The target is a coil-containing protein from an unclassified Caudoviricetes virus, or possibly one domain of it: MLIYDKHRYNCAHHAIRRINELVGCDIHWSDGDEWQVEFVRTLRETFTPSKTPVDNCLVVMTDQLGAFHLGVYRNYMVEHNYVDNVILSDLGTIKEEFKRVRYYEYKNKAV

The starting design is an 81-residue minibinder: GEEAERALEEMRRDFRAQLADDDIPWVDFETQRRVLAELIQRYDDFLERFPGASPELRERLDRLEKEVVRRMQEQVKKQSQ

The two are predicted to dock like this:
């Protein structure tokens, strides 16, 4: 775990960068350990839990060690920076690899 | 109801026990992530289990989440010396 995240915080920063692009928001997280606290606040203030995946939603995954991993759902695939690469994984693969998967939609403040 | 109140108090107790444990390496980034992942999961599971929870109970859940984050940061600062 420390090897993966110590070297790069890329799953979370990739996911939020893609969300910013896809929904037109401007969410930034610190590179240091504060991003994890900022992520909790972001989930409660800026996103709404969804029971089903919808395009452009944030996907919050929990690995077998209990740590969270982030991606973005789009066109039936999860886009995530996993290990050293941005890859696309289908939900079946995601659910086999991660012990918990949850979806969060960006709160549309318009209207 | 009474079941939701007991579940919230159990959640509070469980996190407070972790936060009181100075032997947990709070400065470790992975440790913080695991605690926060558990917190996010328990929060969401609470609302899935009790979708009819009152606004007051939801506010107490929110306050508990903020308390856990704050106290974890305090432990990190304490261990960072």
């Amino acid at each position: 775990m420390l090897i993966y995240d110590k070297h790069r915080y890329n799953c979370a920063h990739h996911a939020i960068r893609r969300i910013n692009e896809l929904v037109g928001c401007d969410i930034h997280w610190s590179d240091g350990d504060e991003w994890q606290v900022e992520f909790v606040r972001t989930l409660r203030e800026t996103f709404t839990p969804s029971k089903t995946p919808v395009d452009n939603c944030l996907v919050v995954m929990t690995d077998q060690l209990g740590a969270f991993h982030l991606g973005v759902y789009r066109n039936y695939m999860v886009e995530h920076n996993y290990v050293d690469n941005v890859i696309l994984s289908d939900l079946g693969t995601i659910k086999e690899e991660f012990k918990r998967v949850r979806y969060y939609e960006y709160k549309n403040k318009a209207v | 109801g009474e079941e939701a109140e007991r579940a919230l108090e159990e959640m509070r107790r469980d996190f407070r026990a972790q936060l009181a444990d100075d032997d947990i390496p709070w400065v470790d980034f992975e440790t913080q992530r695991r605690v926060l992942a558990e917190l996010i999961q328990r929060y969401d599971d609470f609302l899935e289990r009790f979708p009819g929870a009152s606004p007051e109970l939801r506010e107490r859940l929110d306050r508990l989440e903020k308390e856990v984050v704050r106290r974890m940061q305090e432990q990190v600062k304490k261990q960072s010396q």

The site includes a helical stretch of the target, with V37, V40 and R44, and neighboring strands that carry F68, R100, R102 and Y104. The binder meets it with helices 2 and 3. All structures and binding outcomes here are computed, not measured. Each mutant is compared with the parent, the best design up to that point.

The predicted effect of Q73->L on binding is strongly detrimental. Binder Q73, in helix 3, rests against target V37, and with leucine the model cannot place the binder reliably. Leucine ought to suit a valine neighbor, so this contact does not explain the loss.

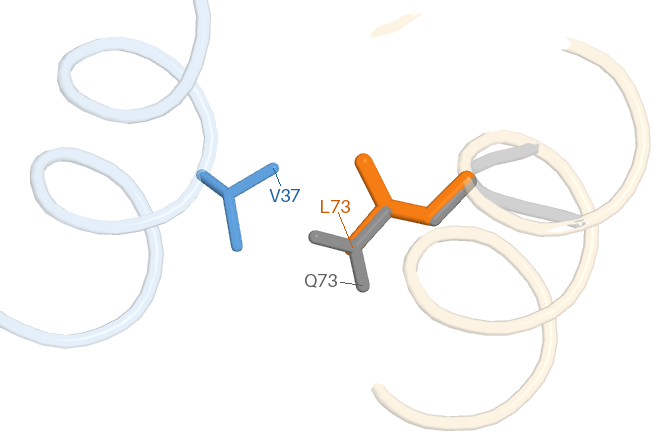
Q73->L overlaid on the parent's pose near target V37, with the old side chain gray, the new one orange and target residues blue. In every panel, a dashed line is a polar contact in that particular model; only those that persist from model to model count as bonds in the text.

Relative to the parent, Y43->D/E65->F sharply lowers predicted affinity. Binder Y43 in helix 2 and E65 in helix 3 both lie against target R44, and E65 also forms a salt bridge with it and touches target V40. The mutant has no dependable pose. Losing the tyrosine ring, the salt bridge or both could be responsible.

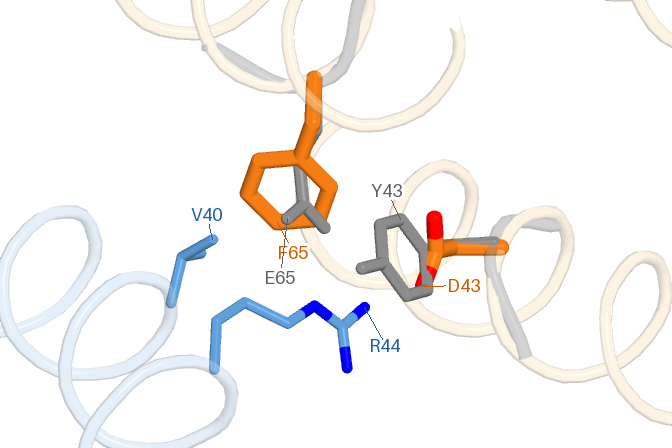
Y43->D/E65->F overlaid on the parent's pose, with target V40 and R44.

D44->F is probably a much worse binder. The binder's aspartate, in helix 2, pairs with target R44 and hydrogen-bonds to target Y104. Phenylalanine can do neither, and the docking becomes uncertain, which suggests a need for a small, polar side chain.

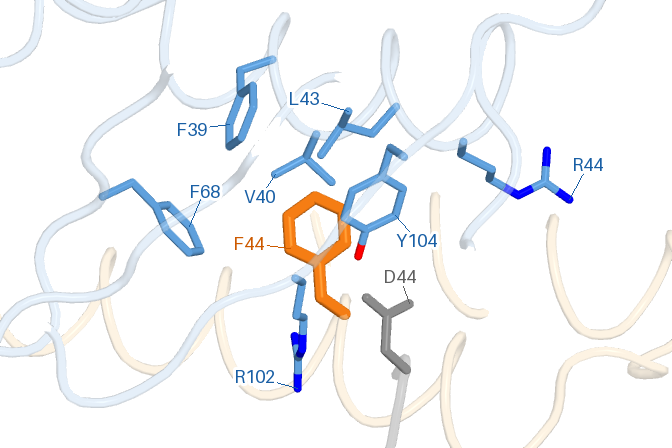
D44->F among target F39, V40, L43, R44, F68, R102 and Y104.

What A37->G does, in the model, is boost binding. The binder's alanine, in helix 2, presses on target F68, whereas glycine only grazes target G66 and F68. Glycine usually costs helix stability, but removing the methyl group may let the helix sit more comfortably here. This mutant becomes the parent.

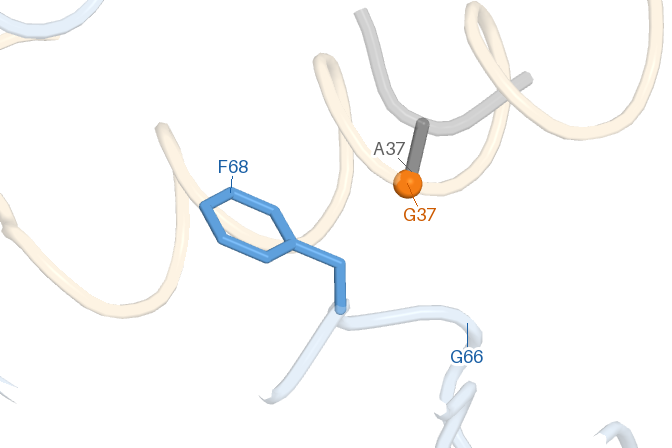
A37->G beside target G66 and F68.

The predicted effect of Q41->D is neutral. Binder Q41 lies against target R100. Aspartate keeps that contact and adds a salt bridge to it and a hydrogen bond to target T62, while binder L36 gains contact with target V40. The cost of taking a charge out of water may offset these gains. The parent stays.

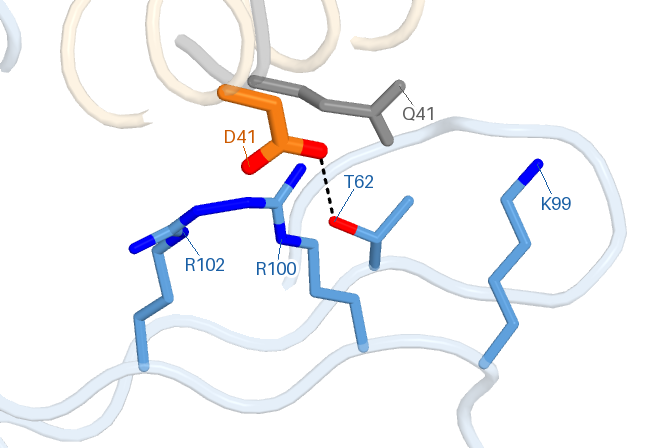
Q41->D with target T62, K99, R100 and R102.

Against the parent, I40->N lowers predicted affinity. Binder I40, in helix 2, nestles against target F39 and L43. Asparagine instead hydrogen-bonds to target R44 and Y104, and binder R34 loses touch with target L65. Polar bonds seem a poor exchange for covering a hydrophobic patch.

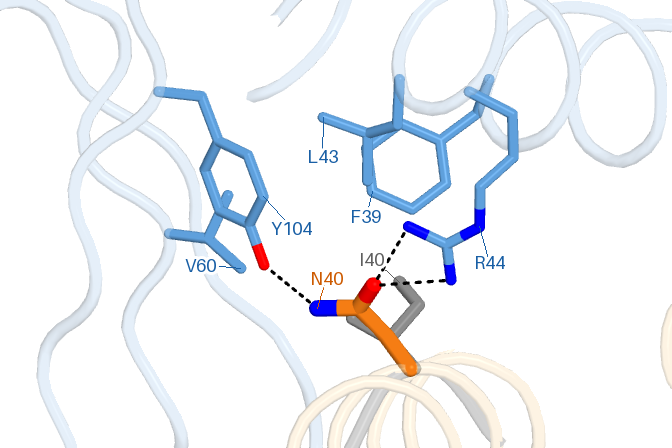
I40->N with target F39, L43, R44, V60 and Y104.

V69->I is probably a neutral change. Either side chain, projecting from binder helix 3, covers target V37 and V40, so the extra carbon finds no new partner. Binder F29 now meets target Q36 and binder I40 meets target F68, but valine stays.

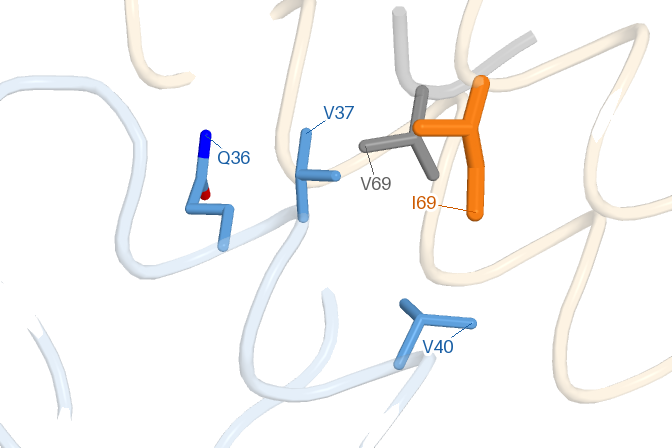
V69->I with target Q36, V37 and V40.

F29->L/V76->I is expected to boost binding. In binder helix 2, F29 leans on target W35, whereas L29 leans on target D33. Binder position 76, in helix 3, goes from brushing target D33 to brushing target V37. Binder R33 also gives up a hydrogen bond to the backbone of target F68 and gains packing and a hydrogen bond with target Q36. Neither change can be credited alone, and both enter the parent.

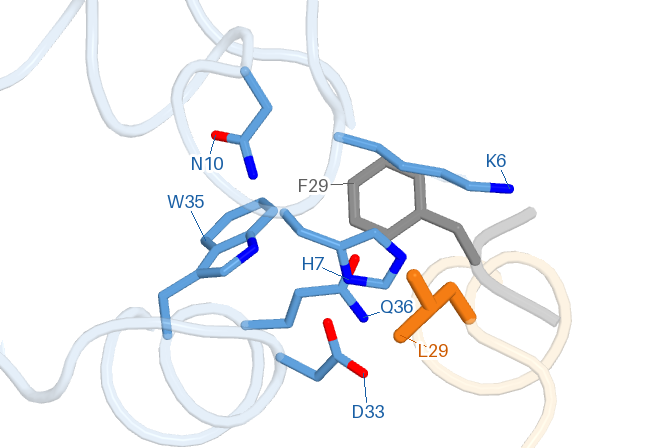
F29->L with target K6, H7, N10, D33, W35 and Q36.

The computed effect of Q41->K/D45->K is severely detrimental. In the parent, binder Q41 touches target R100 and binder D45 forms a salt bridge with it. The mutant finds no convincing pose. Repulsion between the lysines and this positive patch is a likely cause, though we cannot divide it between them.

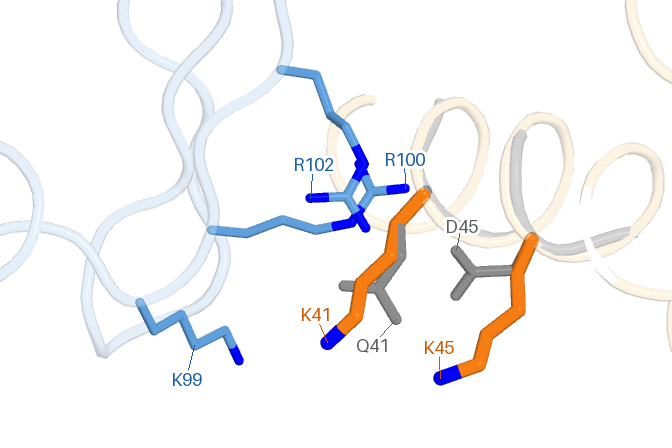
Q41->K/D45->K overlaid on the parent's pose, with target K99, R100 and R102.

On the current parent, Q41->D keeps predicted affinity at baseline. Aspartate again preserves glutamine's contact with target R100 and adds a hydrogen bond to target T62, this time without a salt bridge. Binder D44 also reaches target R102. The acid appears tolerated in both backgrounds, but glutamine stays.

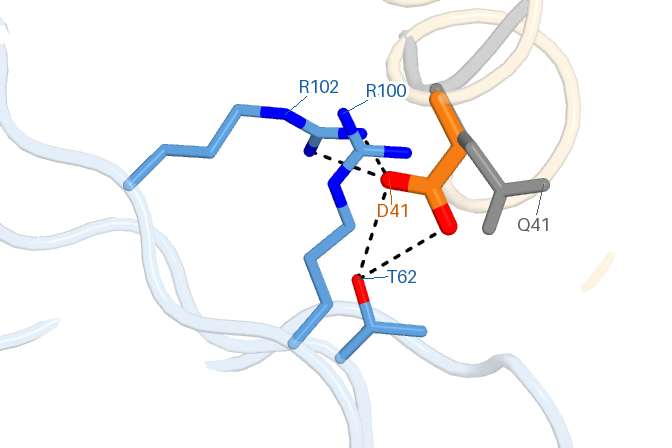
Q41->D with target T62, R100 and R102.

D44->N/D45->M is probably a far weaker binder. The pair removes the charges that link binder D44 to target R44 and binder D45 to target R100, and no reliable complex emerges. Asparagine could still hydrogen-bond to target Y104, so charge is the natural suspect, at either position or both.

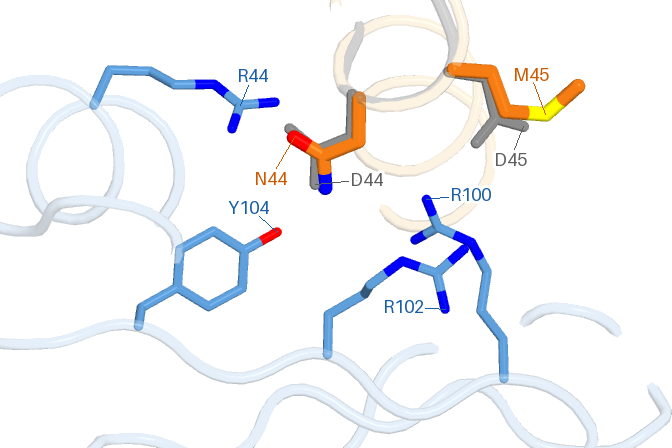
D44->N/D45->M overlaid on the parent's pose, with target R44, R100, R102 and Y104.

What D44->Y does is greatly reduce predicted binding. The model again cannot settle on a pose. Tyrosine has a hydroxyl, but it is bulky and uncharged, and apparently cannot replace the aspartate's links to target R44 and Y104. Every mutant lacking the binder's acid at 44 has fared badly.

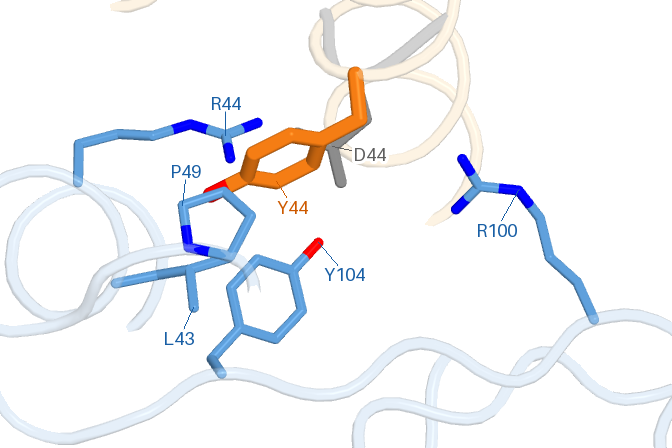
D44->Y overlaid on the parent's pose, with target L43, R44, P49, R100 and Y104.

The predicted effect of V69->L is favorable. Leucine keeps valine's contacts with target V37 and V40 and extends to target R41. Binder Q73 gains a hydrogen bond to target R41 and contact with target E34, while binder L29 leaves target D33 and binder I40 leaves target F39. Since isoleucine was neutral on an earlier parent, shape may matter more than size: leucine branches farther from the backbone and suits a helix better. This mutant becomes the parent.

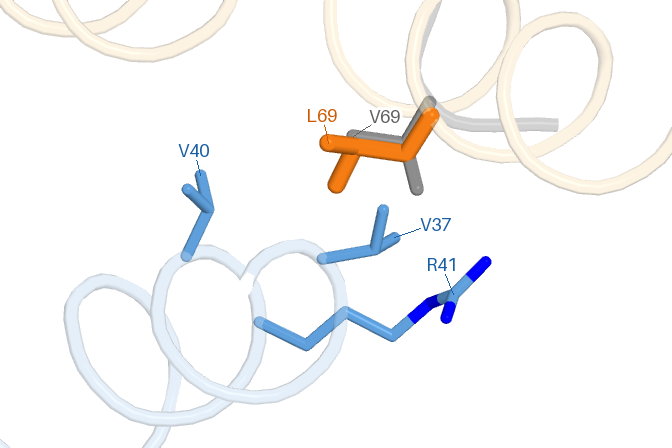
V69->L with target V37, V40 and R41.

Measured against the parent in the model, R33->V lowers affinity steeply. Binder R33 lies along target Q36, A67 and F68, and its backbone hydrogen-bonds to that of F68. Valine keeps A67 and F68 and picks up target Y9 and W35, but loses Q36 and the backbone bond. Binder L29 also loses its backbone bond to target Q36. The new hydrophobic contacts seem not to compensate.

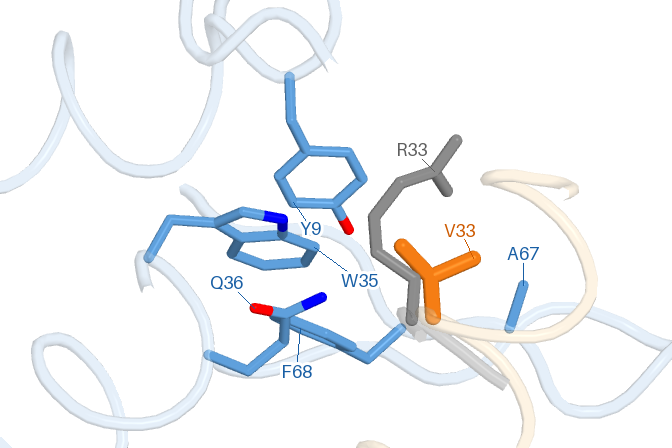
R33->V with target Y9, W35, Q36, A67 and F68.

R34->M is probably neutral for binding. The binder's arginine touches target L65 and A67, and methionine retains only A67. Neither the charge nor the L65 contact appears essential, and the parent stays.

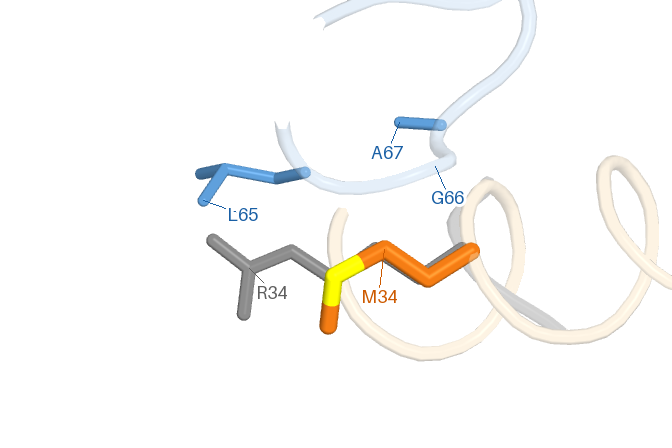
R34->M with target L65, G66 and A67.

R33->I is expected to reduce binding greatly. Like valine, isoleucine touches target W35, A67 and F68 but gives up arginine's contact with target Q36 and the backbone bond to F68. Both replacements are uncharged and branch next to the backbone, which may hinder the helix's close approach.

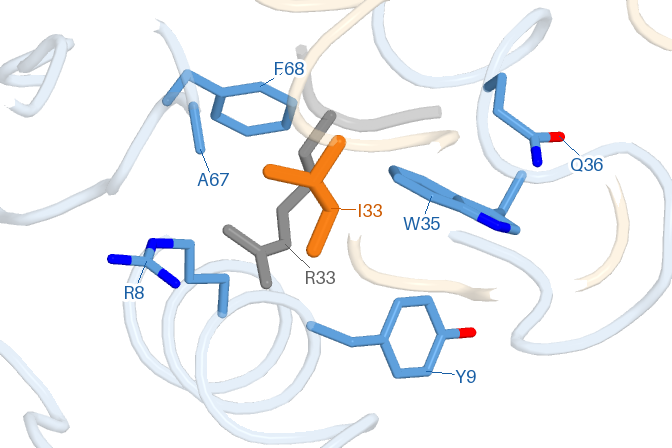
R33->I with target R8, Y9, W35, Q36, A67 and F68.

The predicted effect of R33->K is neutral. Lysine also trades target Q36 for W35, and binder L29 again loses its bond to Q36 while gaining target K6, H7 and W35. The Q36 losses alone therefore seem not to explain the valine and isoleucine results. Lysine differs in keeping the backbone bond to target F68, along with a long, positive side chain. Arginine stays.

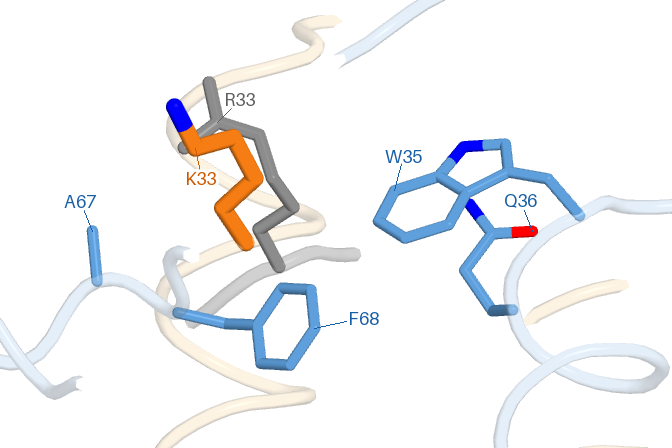
R33->K with target W35, Q36, A67 and F68.

Relative to the parent, Q73->N lowers predicted affinity. Binder Q73 now hydrogen-bonds to target E34, E38 and R41 and rests on E34 and V37. Asparagine retains only the V37 contact. It has the same amide but is one carbon shorter, and presumably cannot reach the polar partners.

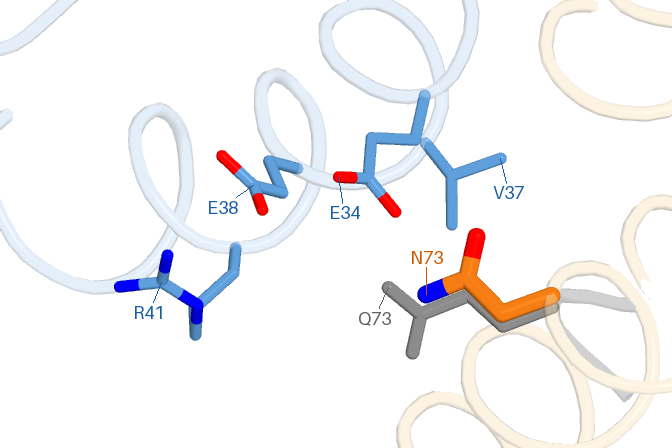
Q73->N with target E34, V37, E38 and R41.

The best design carries F29->L/A37->G/V69->L/V76->I. It is predicted to bind far better than the starting design, with a confidently modelled interface: GEEAERALEEMRRDFRAQLADDDIPWVDLETQRRVLGELIQRYDDFLERFPGASPELRERLDRLEKEVLRRMQEQIKKQSQ

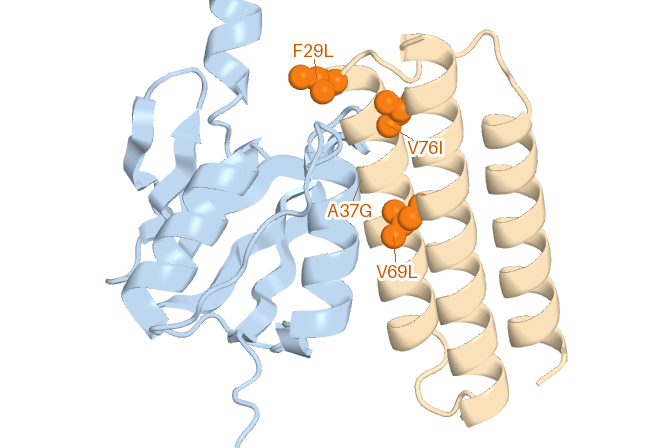
The final complex, with the target pale blue, the binder pale orange and side chains that differ from the start as orange spheres.

For this target, the predictions favor a hydrophobic center with polar contacts around it. Binder L36, I40 and L69 together cover target V37, V40, L43 and F68. Position 40 does better nonpolar, position 69 prefers leucine, and position 37 prefers glycine to alanine. Leucine at 29 and isoleucine at 76 are supported only as a pair.

The target's R44, R100 and R102 are met by binder acids at 44, 45, 48 and 65. The evidence is clearest for D44, since 45 and 65 were changed only in double mutants and 48 was never tested. Binder position 33 favors arginine or lysine, and 73 favors glutamine for its reach and hydrogen bonding. There is more freedom at 34, which accepts methionine, and 41, which accepts aspartate. The predictions argue against aromatic rings at 44, valine or isoleucine at 33, leucine or asparagine at 73, and a pair of lysines facing target R100.